User: A lysine on the target, a DUF4890 domain-containing protein from a Flavobacteriales bacterium, touches both helices of this minibinder. What does the rest of the site look like?

The target is MKKLIILGAFILTAGLLNAQTQTKKVNQRQKNQTTRIAKGAKSGELTKKETKQLARQQRDIRKTKRNAKADGVVTRKERAVIHQKQNAANRNIKRKKNNSRSRN

The starting binder is DRRRRRRRRRDDRRELVEIIQELIEIIIESMKEDIEDVLRQLQGQRNNGGSGPGPSPSLAPLAKVIREAVKEIIEILKIMRDLW

Structure prediction before any mutation:
């Protein structure tokens, strides 16, 4: 029993470390986008409606990330899905900030 | 009409604060995950080697993550201060 537990912990630990490092860019992008949304909402660059819509996208990205990490291994496909959602969110943030400025 | 407009404005402001608080929580969670990842990586290296041979693991990745986390915590505090 002790041998099996130790071997299981080692394999799980190695797998978890690999999966966690594979989401480092995802975490960086999420923090960046979420900060931009919060600052835009505070400054008035984003309306309440726009801020709520963008926040829902971040919540969805967070949920997708949590689900991917729950198995202990984040696959290349799961990372691609998260990045696709983050790409869409990035475009929405830019579009909504441009609309609220009503210039350029 | 004036009373309804004031109530709507007040409700919108409160809802906006709640949304921003949720966004701040998402940022904090991401920082925790980054720190935990680095700590687990360092613990795995120590456990594997014990007092093992070869060079010690670099602390540079941990220092970088902590510095980034400190910068982001300061940013969060600025956002929260302006909300309050």
């Amino acid at each position: 029993m002790k041998k099996l537990i130790i071997l299981g912990a080692f394999i799980l630990t190695a797998g978890l470390l690999n999966a966690q490092t594979q989401t480092k860019k995802v975490n960086q992008r999420q923090k960046n986008q979420t900060t931009r949304i919060a600052k835009g909402a505070k400054s008035g660059e984003l309306t309440k409606k726009e801020t709520k819509q963008l926040a829902r996208q971040q919540r969805d990205i967070r949920k997708t990330k949590r689900n991917a990490k729950a198995d202990g291994v984040v696959t290349r496909k799961e990372r691609a899905v998260i990045h696709q959602k983050q790409n869409a969110a990035n475009r929405n943030i830019k579009r909504k900030k441009n609309n609220s400025r009503s210039r350029n | 009409d004036r009373r309804r407009r004031r109530r709507r404005r007040r409700d919108d402001r409160r809802e906006l604060v709640e949304i921003i608080q949720e966004l701040i929580e998402i940022i904090i969670e991401s920082m925790k995950e980054d720190i935990e990842d680095v700590l687990r990586q360092l613990q795995g290296q120590r456990n594997n080697g014990g007092s093992g041979p070869g060079p010690s693991p670099s602390l540079a990745p941990l220092a970088k993550v902590i510095r980034e986390a400190v910068k982001e915590i300061i940013e969060i505090l600025k956002i929260m201060r302006d909300l309050w």

Reply: That lysine, Lys31, sits on a helical surface rich in positive charge. The binder's first helix supplies most contacts, mixing acidic and hydrophobic side chains. All structures and binding effects here are computed estimates, untested by experiment.

User: What happens with aspartate in place of Gln21 and lysine in place of Asn47? Neither original, in the binder's first helix, holds on to the target.

Reply: The pair is predicted to be damaging, and no reliable binding arrangement emerges. The contacts don't explain why, though aspartate can weaken a helix.

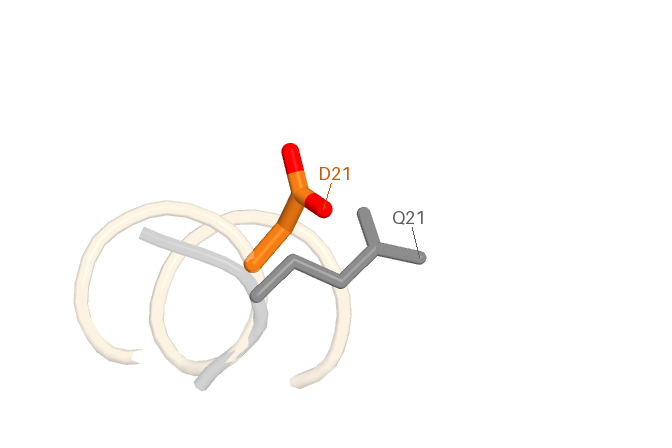
Aspartate in place of Gln21 has no target residue near enough to draw; close-ups show old side chains gray, new ones orange and target residues blue. Dashes in these pictures mark polar contacts in a single prediction; the text goes by what most predictions agree on, which may be fewer bonds.

User: And aspartate in place of Glu29, with leucine in place of Asp37? Glu29 forms salt bridges with target Arg62 and Arg66, while Asp37 grazes target Gln20, Thr21, Thr23 and Lys69.

Reply: This candidate is also predicted to be damaging, with its placement uncertain. The shorter acid may struggle to reach the arginines, but neither swap is isolated.

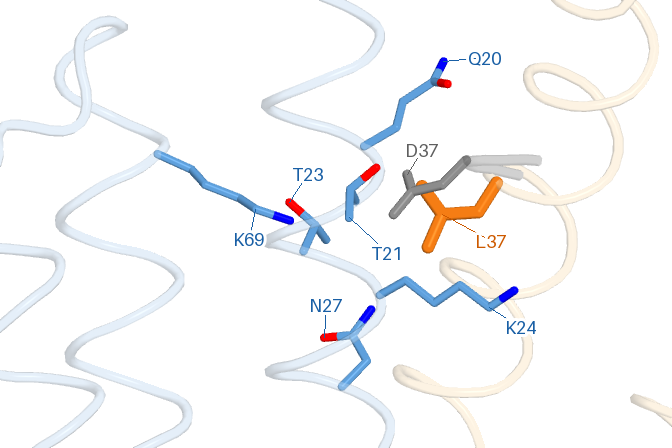
Leucine in place of Asp37, near target Gln20, Thr23 and Lys24.

User: What about tryptophan in place of Ile20 and serine in place of Arg40? Ile20 rests on target Ala41, and Arg40 on target Leu17 and Gln20.

Reply: The prediction is that they are damaging. Neither new residue keeps a stable contact, the binder shifts, and its Asp12 and Glu15 lose their salt bridges to target Lys48. Tryptophan may be too bulky here.

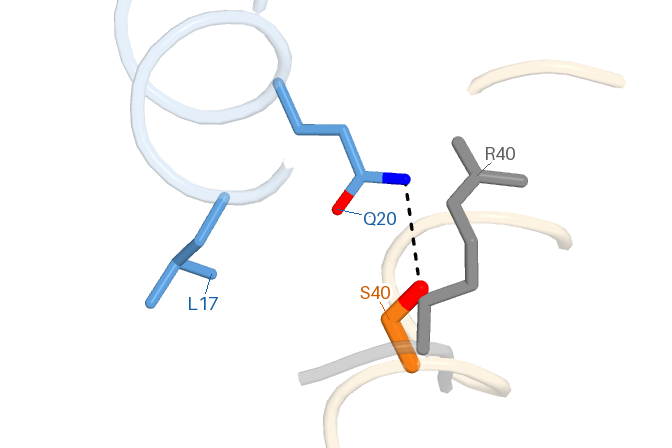
Serine in place of Arg40, with target Leu17 and Gln20.

User: Suppose we put alanine in place of Leu16 and glutamine in place of Ile27. Leu16 meets target Thr51, and Ile27 lies against target Lys31, Thr34 and Thr35.

Reply: That is predicted to be damaging, leaving no dependable model of the complex. Both swaps remove hydrophobic surface that probably helps seat the first helix.

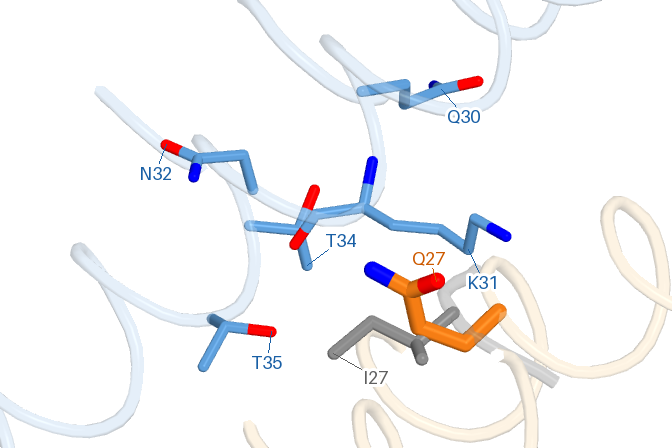
Glutamine in place of Ile27, overlaid on the earlier pose near target Lys31, Thr34 and Thr35.

User: How about tyrosine in place of Glu29, the arginines' partner, and methionine in place of Asn48, which has no lasting target contact?

Reply: Together they are predicted to be damaging. Tyrosine lies against target Arg62 and Arg66 but cannot balance their charge, a likely cost. Methionine finds no partner.

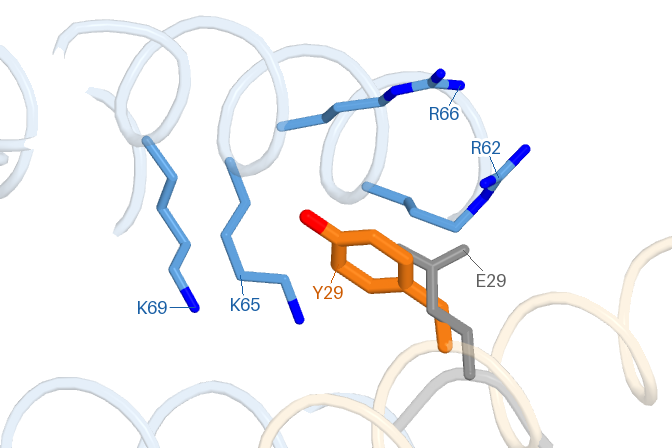
Tyrosine in place of Glu29 beside target Arg62 and Arg66, with the old binder overlaid on the new pose.

User: Take asparagine in place of Asp34, with leucine in place of Asp37. Asp34 hydrogen-bonds to target Asn27 and pairs with Lys31; Asp37 only skims the surface.

Reply: This candidate is predicted to be advantageous and becomes the current lead. Asn34 gives up the salt bridge but hydrogen-bonds to target Asn27 and the backbone of Lys24, while Leu37 settles against target Thr23 and Lys24. An amide can donate hydrogen bonds and leucine can cover nonpolar atoms, so either may help. Leucine's presence here also casts suspicion on Asp29 in their earlier pairing.

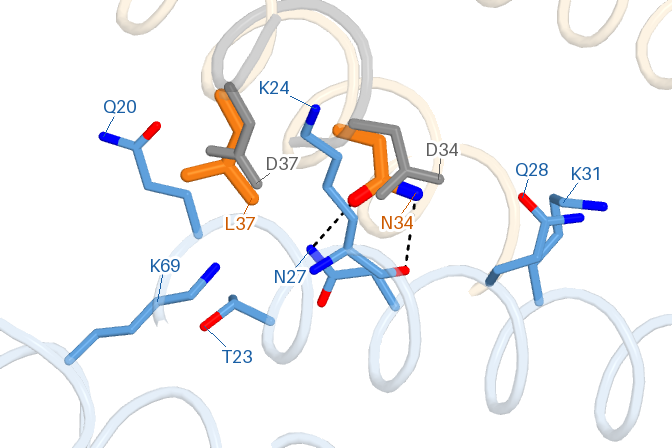
Asparagine in place of Asp34 and leucine in place of Asp37, near target Thr23, Lys24 and Asn27.

User: On that lead, what of alanine in place of Ser30 and histidine in place of Glu72? Both originals touch target Lys31, and Glu72, on the second helix, forms a salt bridge with it.

Reply: The combination is predicted to be damaging. Ala30 meets target Asn27, and His72 meets target Lys31 and Thr35. Losing the hydroxyl, or the salt bridge without a replacement bond, might be responsible.

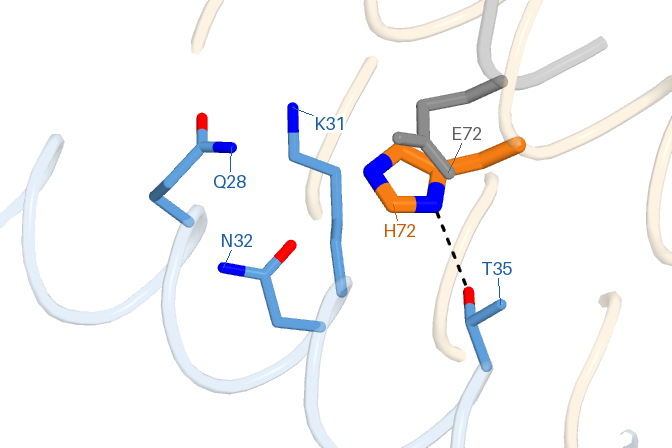
Histidine in place of Glu72, near target Lys31, Asn32 and Thr35.

User: Consider glutamate in place of Ile19 and aspartate in place of Glu22. Ile19 covers target Thr51 and Lys52, and Glu22 pairs with target Arg59.

Reply: These swaps are predicted to be damaging, even though both new acids bridge to Arg59. Glu19 touches target Lys52 and Ala55 but leaves Thr51, suggesting that extra charge doesn't repay lost hydrophobic contact.

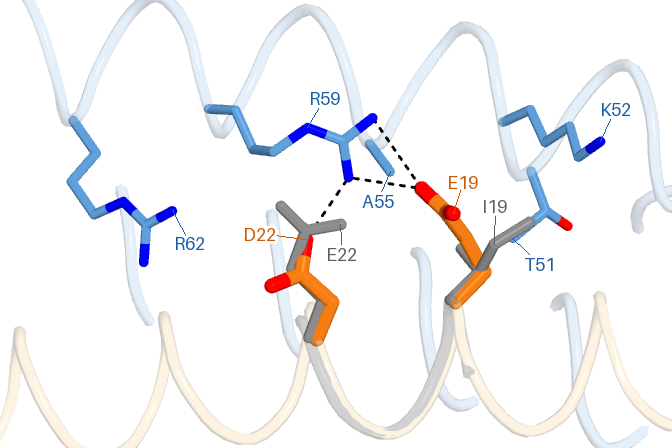
Glutamate in place of Ile19 and aspartate in place of Glu22, near target Thr51, Lys52 and Arg59.

User: And tyrosine in place of Leu23, with leucine in place of Glu29? Leu23 nestles among target Thr34, Ile37, Ala38 and Ala55, and Glu29 still pairs with the arginines.

Reply: Here the predicted effect is severely damaging, and the binder has no convincing position. Tyrosine plausibly crowds the hydrophobic patch, while leucine cannot form salt bridges.

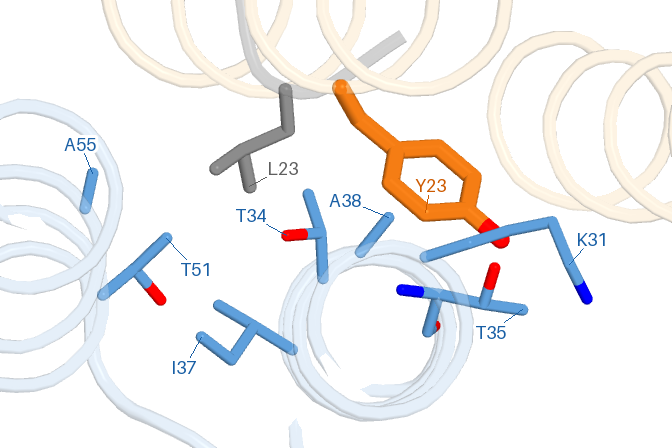
Tyrosine in place of Leu23, overlaid on the earlier pose among target Thr34, Ile37, Ala38 and Ala55.

User: What about histidine in place of both Glu72 and Ile76? Glu72 pairs with target Lys31, and Ile76 has no consistent target contact.

Reply: The pair is predicted to be advantageous and is carried forward. His72 touches target Lys31 and Asn32 and hydrogen-bonds to Thr35. His76 lies against target Thr34, Thr35 and Ala38, bonding to the Thr34 backbone. Rings that both pack and hydrogen-bond seem to suit this threonine patch. Since His72 also appears in a weaker candidate, its value may depend on the accompanying swap.

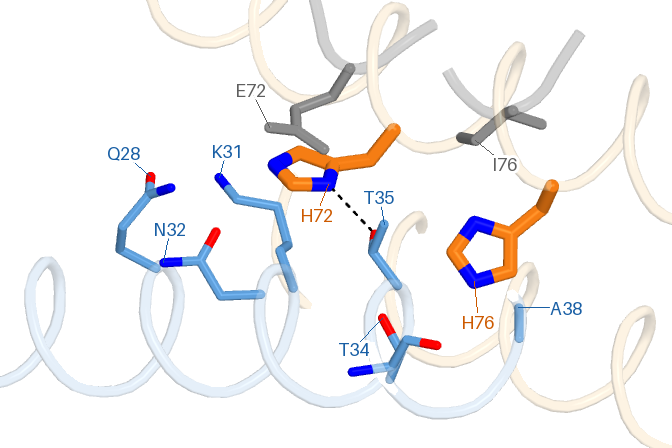
Histidine in place of Glu72 and Ile76, near target Asn32, Thr34 and Thr35.

User: Along the same helix, what of aspartate in place of Val65 and serine in place of Ala69? Val65 has no regular partner, and Ala69 just brushes target Lys31.

Reply: This candidate is predicted to be advantageous, so it takes over as the current lead. Asp65 engages target Lys31 through a salt bridge and a backbone hydrogen bond, and Ser69 hydrogen-bonds to it too. They probably restore the polar partners that the lysine lost in earlier swaps.

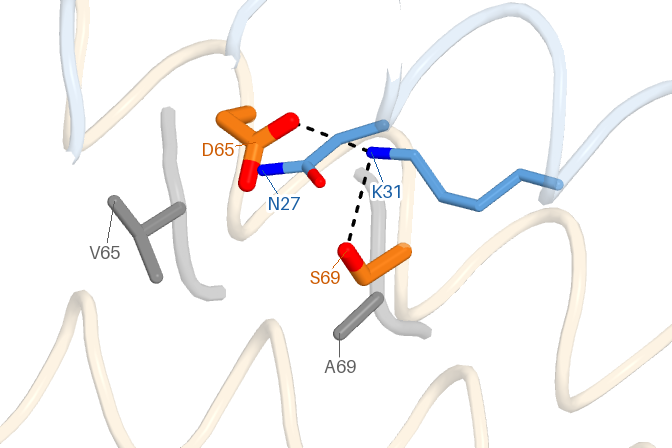
Aspartate in place of Val65 and serine in place of Ala69 near target Asn27 and Lys31, with the old binder overlaid on the new pose.

User: How about aspartate in place of Glu68 and valine in place of Glu75? Glu68 skims target Gln28 and Lys31, and Glu75 leans on target Lys39.

Reply: Both together are predicted to be tolerated, with no real gain, so the lead stays. The new residues make only glancing contact, suggesting that these positions contribute little.

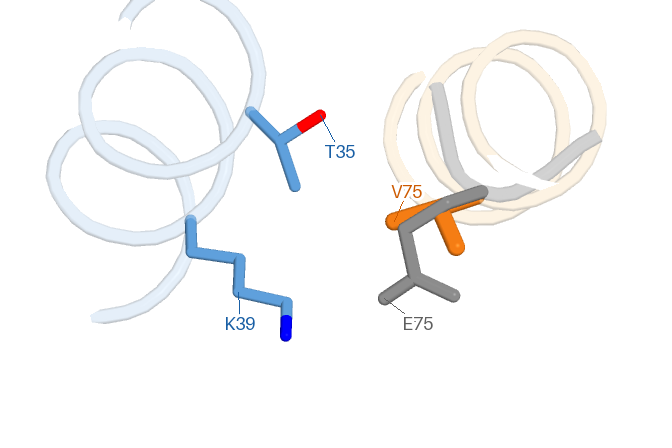
Valine in place of Glu75, near target Thr35 and Lys39.

User: And valine in place of Ile19, with tyrosine in place of Arg40? Ile19 covers target Thr51 and Lys52, while Arg40 now hardly reaches target Thr13 and Leu16.

Reply: The prediction is essentially unchanged: the swaps are tolerated but not kept. Val19 retains target Thr51, and Tyr40 meets target Thr13. A smaller branched hydrophobe apparently suffices at position 19.

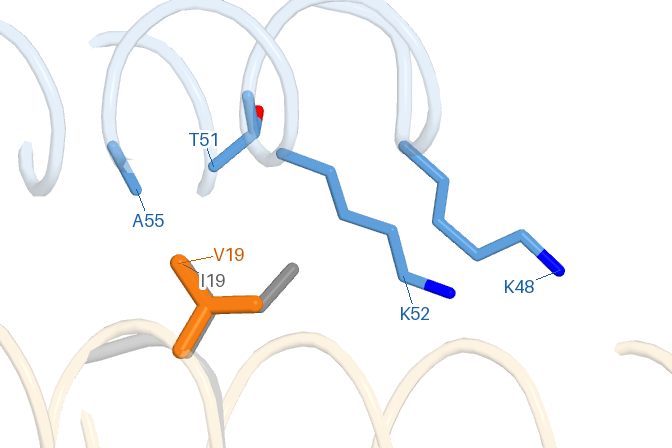
Valine in place of Ile19, near target Thr51 and Lys52.

User: What follows from glutamine in place of that loosely engaged Arg40 and alanine in place of Ile79, which spans target Ala38, Lys39 and Lys42?

Reply: They are predicted to be damaging. Gln40 has no firm contact, Ala79 no longer reaches target Lys39, and binder Asn34 lets go of target Gln20. Since position 40 is peripheral in this lead, trimming Ile79 is the likelier cause.

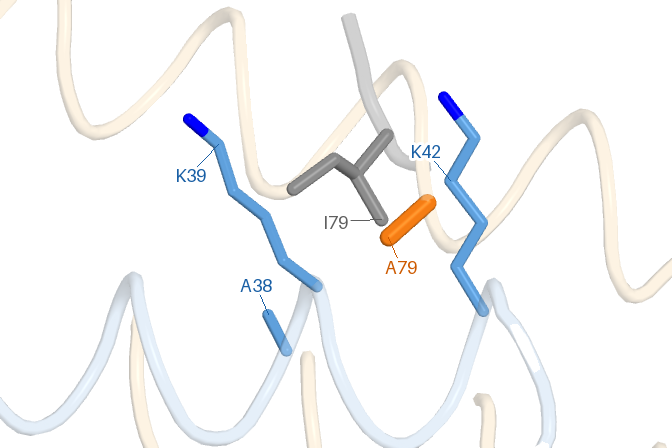
Alanine in place of Ile79, facing target Ala38, Lys39 and Lys42.

User: Suppose we use tyrosine in place of Leu23 and glutamine in place of Glu75. Leu23 now touches target Thr34, Ile37, Ala55 and Gln58, and Glu75 touches target Lys39.

Reply: This is predicted to be damaging. Tyr23 loses target Ala55, Gln75 makes only faint contact, and binder Leu16 leaves target Lys48 and Thr51. Position 75 accepts valine, so the ring's bulk is the stronger suspect.

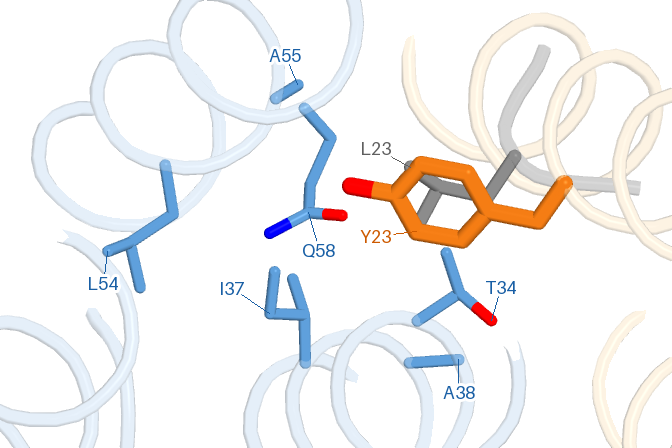
Tyrosine in place of Leu23, among target Thr34, Ile37, Ala55 and Gln58.

User: What about lysine in place of Pro57, a loop residue on target Leu17, and glutamine in place of Asp65, the partner of target Lys31?

Reply: These are predicted to be tolerated, without displacing the current lead. Lys57 has no persistent contact. Gln65 keeps the backbone hydrogen bond to target Lys31 and reaches target Lys24, so the salt bridge appears dispensable.

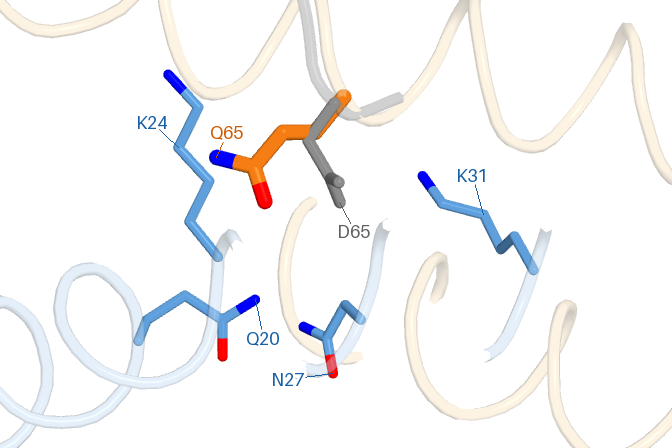
Glutamine in place of Asp65, near target Lys24 and Lys31.

User: And glutamate in place of Ile19, with phenylalanine in place of Ile20? Ile19 covers target Thr51 and Lys52, and Ile20 now rests on target Ala38.

Reply: This candidate is predicted to be severely damaging. Glu19 again leaves target Thr51, Phe20 meets target Ala38 and Ala41, and the binder shifts, breaking Asn34's hold on target Gln20. A buried charge beside a bulky ring may unseat the helix.

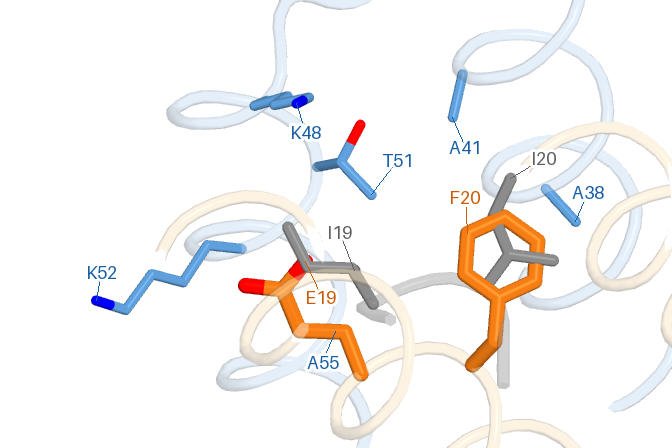
Glutamate in place of Ile19 and phenylalanine in place of Ile20, near target Ala38, Ala41, Thr51 and Lys52.

User: Which design comes out best, and what does this target want?

Reply: The best carries Asn34, Leu37, Asp65, Ser69, His72 and His76. It is predicted to bind far better than the start, with a confidently modelled interface.

Its sequence is DRRRRRRRRRDDRRELVEIIQELIEIIIESMKENIELVLRQLQGQRNNGGSGPGPSPSLAPLAKDIRESVKHIIEHLKIMRDLW

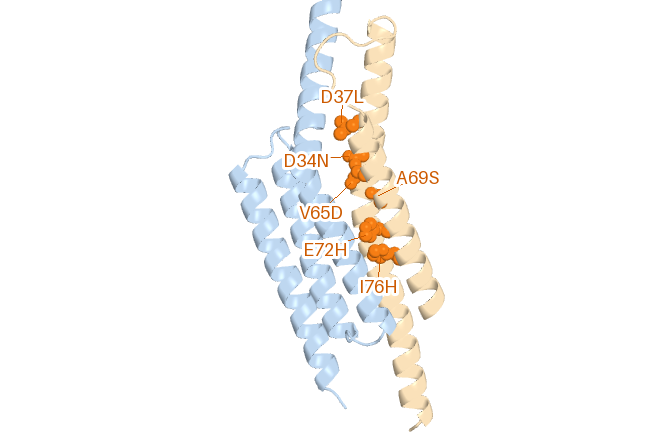
The final complex, with the target pale blue, the binder pale orange and the changed side chains as orange spheres.

The predictions favor aliphatic side chains at binder positions 16, 19, 20, 23, 27 and 79, against the target's alanines, threonines, Ile37 and lysine stems. Leu37 extends that surface to target Leu16 and Leu17. Around it, binder Asp12, Glu15, Glu22, Glu29, Glu33 and Asp82 meet the target's positive charges.

They also favor hydrogen bonders: binder Ser30 and Asn34 for target Asn27 and Gln20, polar residues at 65 and 69 for target Lys31, and histidines at 72 and 76 for the target's threonines. Binder positions 57, 68 and 75 look flexible.

The modelled results argue against aromatic rings at 20 or 23, an acid at 19, alanine at 79 and replacing Glu29. Because every candidate combines two swaps, these single-position preferences remain inferences.